# Edits to a nanobody against a TfoX/Sxy family protein

The target was a TfoX/Sxy family protein from Pseudomonadota: MAVSEDYVDYVRELLAWVTGLGSKRMFGGVGMSSEGVSFAVLIDDTLYLKADDRNRPMFEAGGAEIFSYQRQGKTQTMSYWSVPGDVLEDPDLLRQWAETALDAAFRAKR

The starting nanobody, numbered sequentially along its chain, was: EVQLVESGGGLVQAGGSLRLSCVASGIDFETSTMAWYRQPPGNERDWVATILRSRIRYADSVKGRFTVSRDNAKNTLYLQMNSLEPEDTATYYCWDAKNQIWGQGTLVTVSS

Co-folded model of the target and the binder:
Amino acid sequence: MAVSEDYVDYVRELLAWVTGLGSKRMFGGVGMSSEGVSFAVLIDDTLYLKADDRNRPMFEAGGAEIFSYQRQGKTQTMSYWSVPGDVLEDPDLLRQWAETALDAAFRAKR
Amino acid sequence: EVQLVESGGGLVQAGGSLRLSCVASGIDFETSTMAWYRQPPGNERDWVATILRSRIRYADSVKGRFTVSRDNAKNTLYLQMNSLEPEDTATYYCWDAKNQIWGQGTLVTVSS
Repeated sequence: MAVSEDYVDYVRELLAWVTGLGSKRMFGGVGMSSEGVSFAVLIDDTLYLKADDRNRPMFEAGGAEIFSYQRQGKTQTMSYWSVPGDVLEDPDLLRQWAETALDAAFRAKR
Repeated sequence: EVQLVESGGGLVQAGGSLRLSCVASGIDFETSTMAWYRQPPGNERDWVATILRSRIRYADSVKGRFTVSRDNAKNTLYLQMNSLEPEDTATYYCWDAKNQIWGQGTLVTVSS
């Protein structure tokens, strides 16, 4: 359950437009932030974006899956949803999805 | 101002057909990801279908009976519903991903 440095570099290139983009190792993967506010995680060479009630329909409609993991024998989830390959490979769609995740992240900081 | 307006709902007998429309204003309709959702009485809003670029996806419960199409010249998203069943009774909503907005909904009632 790791993320390759090549994948991290790849995603950083795709998200280079994000203001104050940062990354740091966290919980078996890499967390990504904009101006210190977390909006994405990279786990198992998969990009997950932050969701709340407002942007969750986008992930459901796009066929994304909520991130889940095992903790003490129980399945846990975080409000982060996968980016499907066809979205990841489309710069305009990826930006659209990432922008809604940034919005969700900044709403949570309020 | 960005707005979505659904229409075409009504009462129909089981086995019948309806065509819903969602007219969009104030958005770049051709590049937007759009979806249909429905909310059965007393239940959560459920995903029905999506148009995302060249990909169209349907929920298993409607696959083969419902068809999504888009008329870019009219800024209109359509949902053609065939072989309707009482379980299809719901308020149907269109949703736009770019602006993260919902329409007001249109009620579809399927009687046996």

All structures and effects on binding were computed rather than measured, and these predictions may be mistaken.

## R57W

R57W, in CDR2, had a negative predicted effect relative to the starting nanobody, which remained the reference. The edit exchanged a flexible, charged side chain for a bulky aromatic one. Neither design could be placed reliably on the target, so contacts did not explain the result.

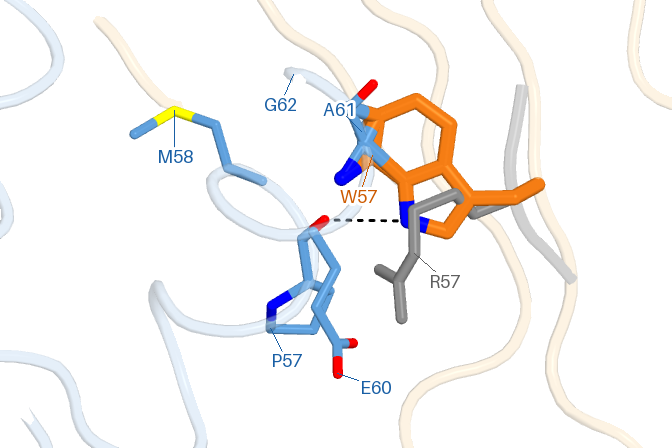
R57W near target P57, M58 and A61, with the old binder laid onto the new pose, the old side chain gray, the new one orange and target residues blue. Only one of the repeated predictions is pictured each time, with dashes for its possible hydrogen bonds; the text goes by what most predictions agree on, which may be fewer bonds.

## T50Q/N99F

The predicted effect of T50Q/N99F was also negative. The mutant had a longer polar side chain in CDR2 and an aromatic ring in CDR3. Its placement remained uncertain, and the two edits could not be judged separately.

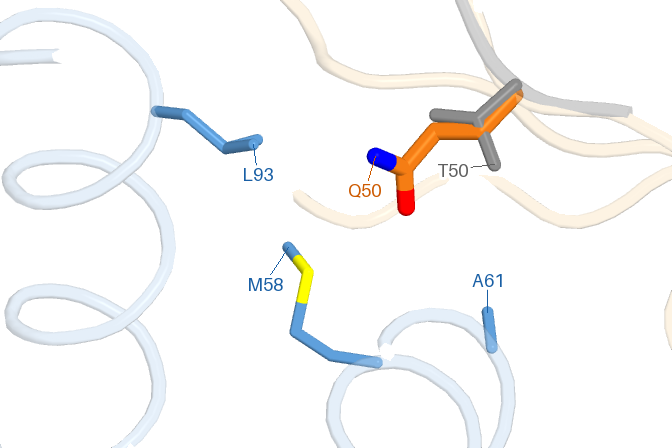
T50Q near target M58, A61 and L93, with the old binder laid onto the new pose.

## Q100K

Q100K, which replaced a neutral CDR3 amide with a charged amine, gave a negative predicted effect. Without a dependable model of either complex, the cause stayed unclear.

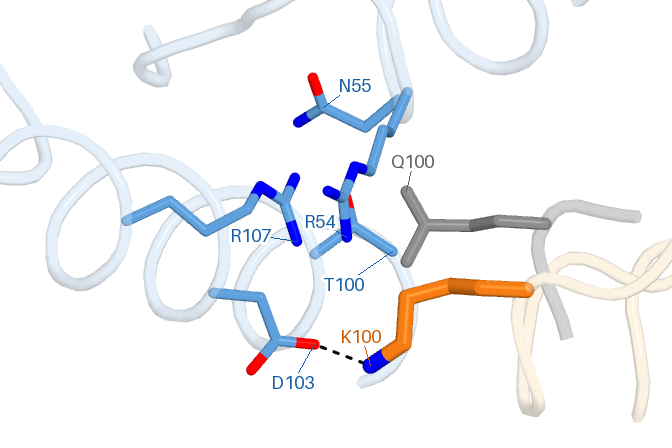
Q100K with target R54, N55, T100, D103 and R107.

## R57N

For R57N, the predicted effect was negative. A short amide thus joined tryptophan as a poorer option than arginine at this CDR2 position, although no reliable contacts showed why.

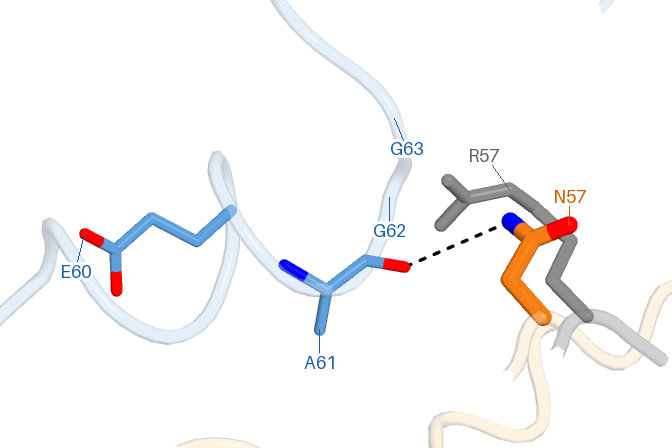
R57N with target E60, A61, G62 and G63.

## A97S

A97S, in CDR3, had a large positive predicted effect, and the mutant became the reference. The nanobody now adopted a well-defined position on the target, with its S97 just grazing target M58. So slight a contact did not account for the gain; the added hydroxyl may instead have favored a suitable loop conformation.

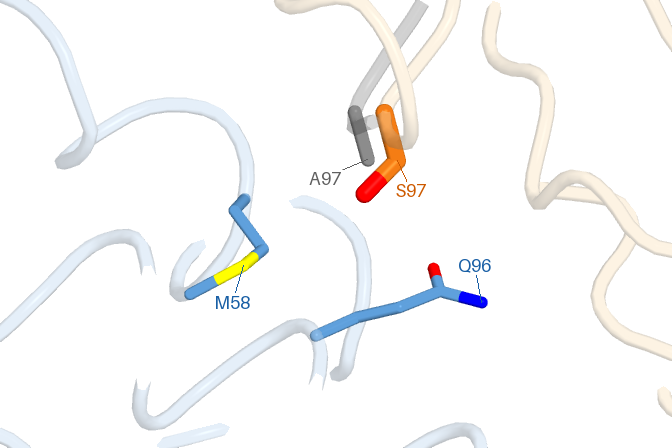
A97S with target M58 and Q96.

## T33M

The predicted effect of T33M, in CDR1, was positive, and the edit was carried forward. Threonine had only brushed target L93, whereas methionine lay against target M58, A61, G62 and W97. Binder T31 also gained a backbone hydrogen bond to target Q96. The longer, flexible side chain probably filled a largely nonpolar patch beyond the reach of threonine.

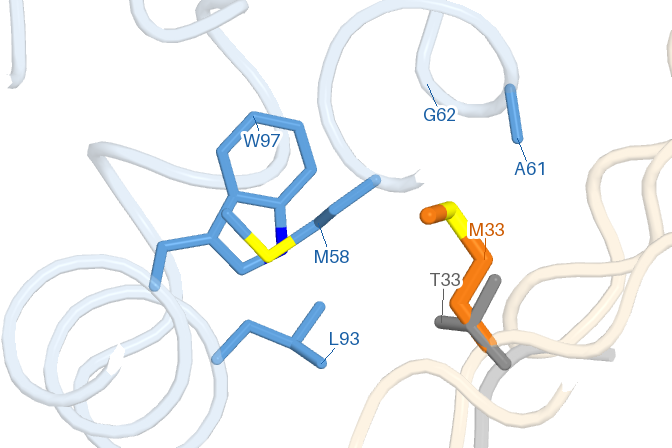
T33M with target M58, A61, G62, L93 and W97.

## M33L/S97Q

M33L/S97Q produced a strongly negative predicted effect. In the reference, binder M33 occupied the patch around target M58 and W97, and binder S97 lightly touched target M58 and Q96. The mutant could no longer be placed reliably. Branched leucine may have fitted the patch poorly, or glutamine may have crowded CDR3, but neither edit was isolated.

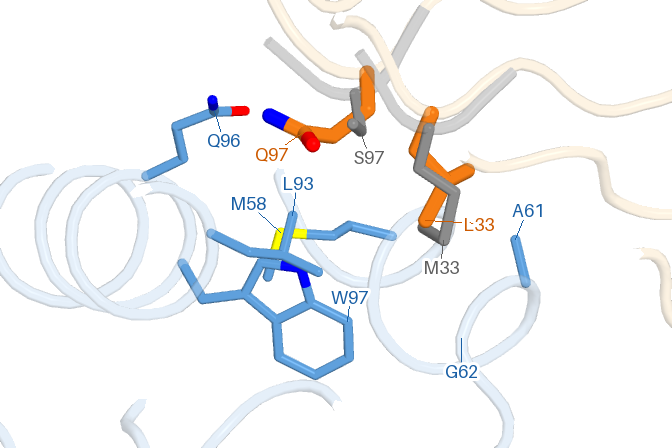
M33L/S97Q with target M58, A61, Q96 and W97.

## R53L/S97I

R53L/S97I likewise had a large negative predicted effect. It removed the CDR2 charge that had formed a salt bridge with target D90 and replaced the small CDR3 serine with a branched hydrophobic residue. The binding arrangement became uncertain, and either edit could have been responsible.

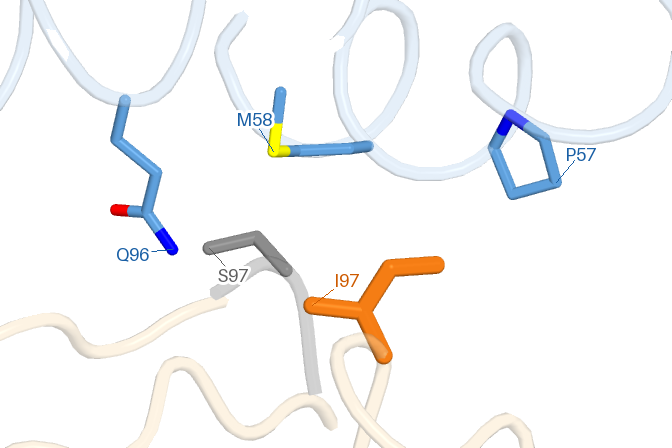
S97I with target P57, M58 and Q96.

## R55K

The predicted effect of R55K, in CDR2, was essentially neutral, and the reference was retained. Lysine preserved the salt bridge to target D86, suggesting that either basic residue could serve. The backbone hydrogen bond from binder T31 to target Q96 disappeared without evident cost.

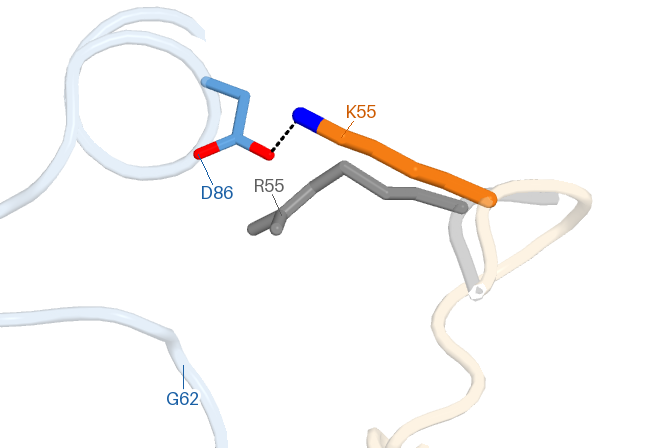
R55K with target G62 and D86.

## Q100Y

With Q100Y, the predicted effect was strongly negative. This CDR3 glutamine had rested against target N55 and T100 and hydrogen-bonded to the N55 backbone. Tyrosine kept that packing, reached target R54 and formed hydrogen bonds to target T100 and D103 instead, while binder K98 lost contact with target Q96. The ring may have displaced the loop, although the contacts alone did not explain so large a penalty.

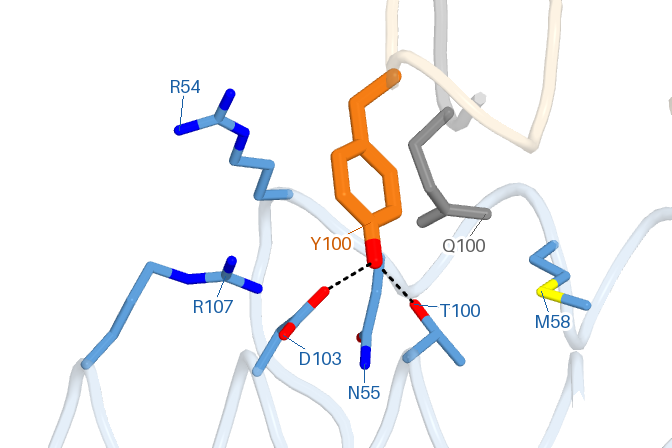
Q100Y with target R54, N55, T100 and D103.

## R57H

R57H had a strongly negative predicted effect. Arginine had hydrogen-bonded to the backbone of target A61, whereas histidine made no lasting contact. Binder T31 also lost its bond to target Q96, and binder M33 its packing against target W97. Together with the tryptophan and asparagine mutants, this suggested that the position needed the reach and flexible hydrogen bonding of arginine.

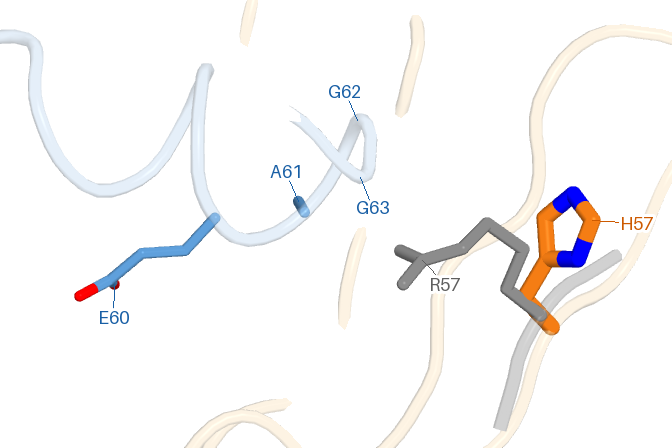
R57H with target E60, A61, G62 and G63.

## S97V

A negative predicted effect followed from S97V. Valine sat more closely against target M58 than serine had, but binder M33 lost contact with target G62. Even modest branching in this part of CDR3 may have disturbed the neighboring packing.

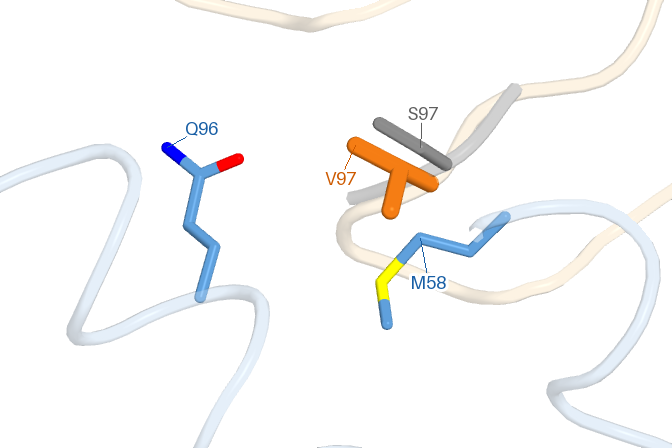
S97V with target M58 and Q96.

## A35K/R55F

The predicted effect of A35K/R55F was large and negative. Binder A35, in CDR1, had grazed target A61, and binder R55 had paired with target D86. The mutant docked differently, with its K35 forming a salt bridge to target E89 and its F55 lying against target D6, Y7 and Y10. Crowding by lysine, loss of the original salt bridge or both may have disfavored the earlier arrangement.

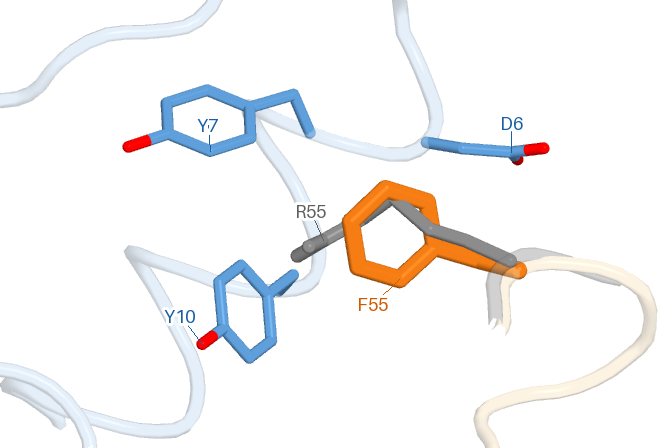
R55F near target D6, Y7 and Y10, with the old binder laid onto the new pose.

## L52Y/Q100L

L52Y/Q100L gave a positive predicted effect, and both edits entered the reference. In CDR2, tyrosine retained leucine's packing against target L93 and added a hydrogen bond to target D90, whose salt bridge passed from binder R53 to binder R55. In CDR3, leucine gave up the hydrogen bond to the target N55 backbone but contacted target R54 as well as N55 and T100. The gain could have come from the new hydroxyl, the broader packing or both.

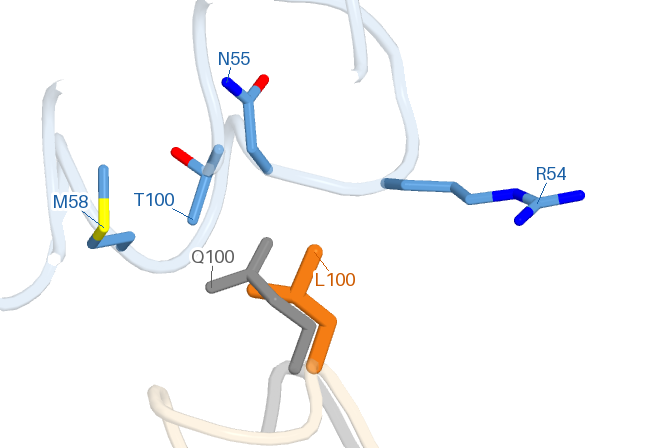
Q100L with target R54, N55, M58 and T100.

## S97F

For S97F, the predicted effect was strongly negative. Where serine had made only glancing contacts, phenylalanine pressed against target M58, Q96 and W97. However, binder L100 came away from target N55 and T100, and binder T31 lost its bond to target Q96. As with valine, added bulk seemed to gain local contact at the expense of the surrounding fit.

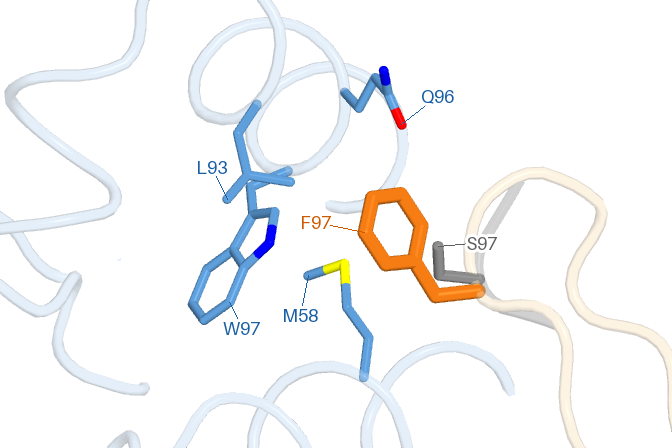
S97F with target M58, L93, Q96 and W97.

## Y52V/L100P

Y52V/L100P had a large negative predicted effect. Valine still met target L93 but could not hydrogen-bond to target D90, and proline reduced leucine's packing to a faint contact with target R54. Binder R53 regained its salt bridge to target D90, and target Q96 bonded to binder S97 in place of binder T31. Proline may also have distorted CDR3, though its share of the penalty was unknown.

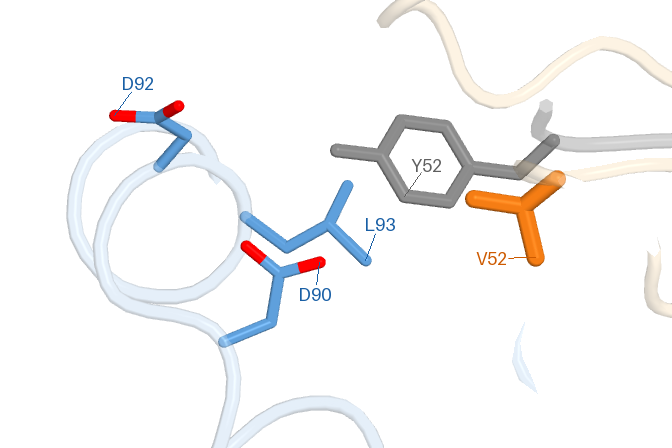
Y52V with target D90, D92 and L93.

## S54E/K98R

The predicted effect of S54E/K98R was negligible, and the reference was kept. Neither serine nor glutamate at CDR2 position 54 engaged the target consistently. In CDR3, arginine lay against target Q96 as lysine had, consistent with their similarly long side chains.

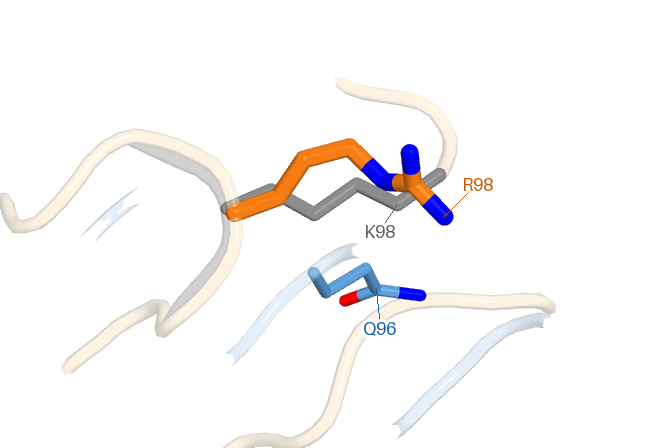
K98R with target Q96.

## T33M/L52Y/A97S/Q100L

The best design overall carried T33M/L52Y/A97S/Q100L. Their combined predicted effect relative to the starting nanobody was strongly positive, and the interface was modelled with confidence.

Its sequence was: EVQLVESGGGLVQAGGSLRLSCVASGIDFETSMMAWYRQPPGNERDWVATIYRSRIRYADSVKGRFTVSRDNAKNTLYLQMNSLEPEDTATYYCWDSKNLIWGQGTLVTVSS

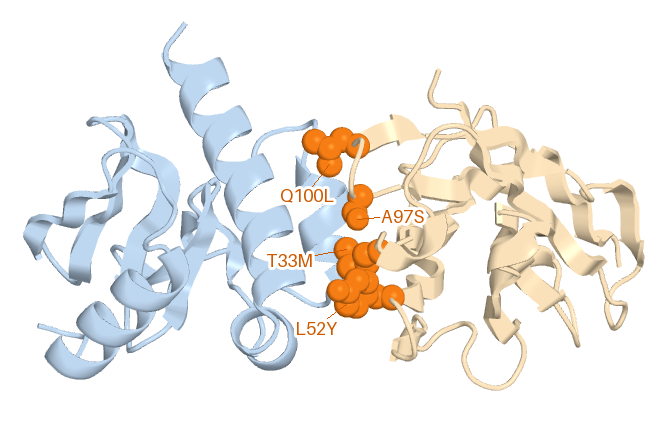
The whole final complex, with the target pale blue, the binder pale orange and side chains that differ from the start as orange spheres.

The predictions favored nonpolar packing on a mostly helical face of the target. A flexible methionine at binder position 33 covered target M58, A61, G62 and W97. Around it, binder W95 met target P57 and M58, while framework W47 and W102 met target A61 and P57, respectively. Framework Y37 rested on target P57 and hydrogen-bonded to its backbone and to target E60. These aromatic residues were never varied, so their importance was inferred from contacts alone.

In CDR2, the models favored hydrogen-bond donors and basic residues. Binder T50 and R57 bonded to the backbone of target A61, and binder R53 and R55 paired with target D92 and D90, respectively. Tyrosine at binder position 52, offering both a ring and a hydroxyl, was favored together with leucine at position 100. Binder position 97 did best with a small, polar serine, while either lysine or arginine appeared acceptable at positions 55 and 98.

The predictions argued against larger side chains at binder position 97, replacement of binder R57, and lysine, tyrosine or possibly proline at binder position 100. Extra contacts at one residue tended not to help when established packing was lost elsewhere.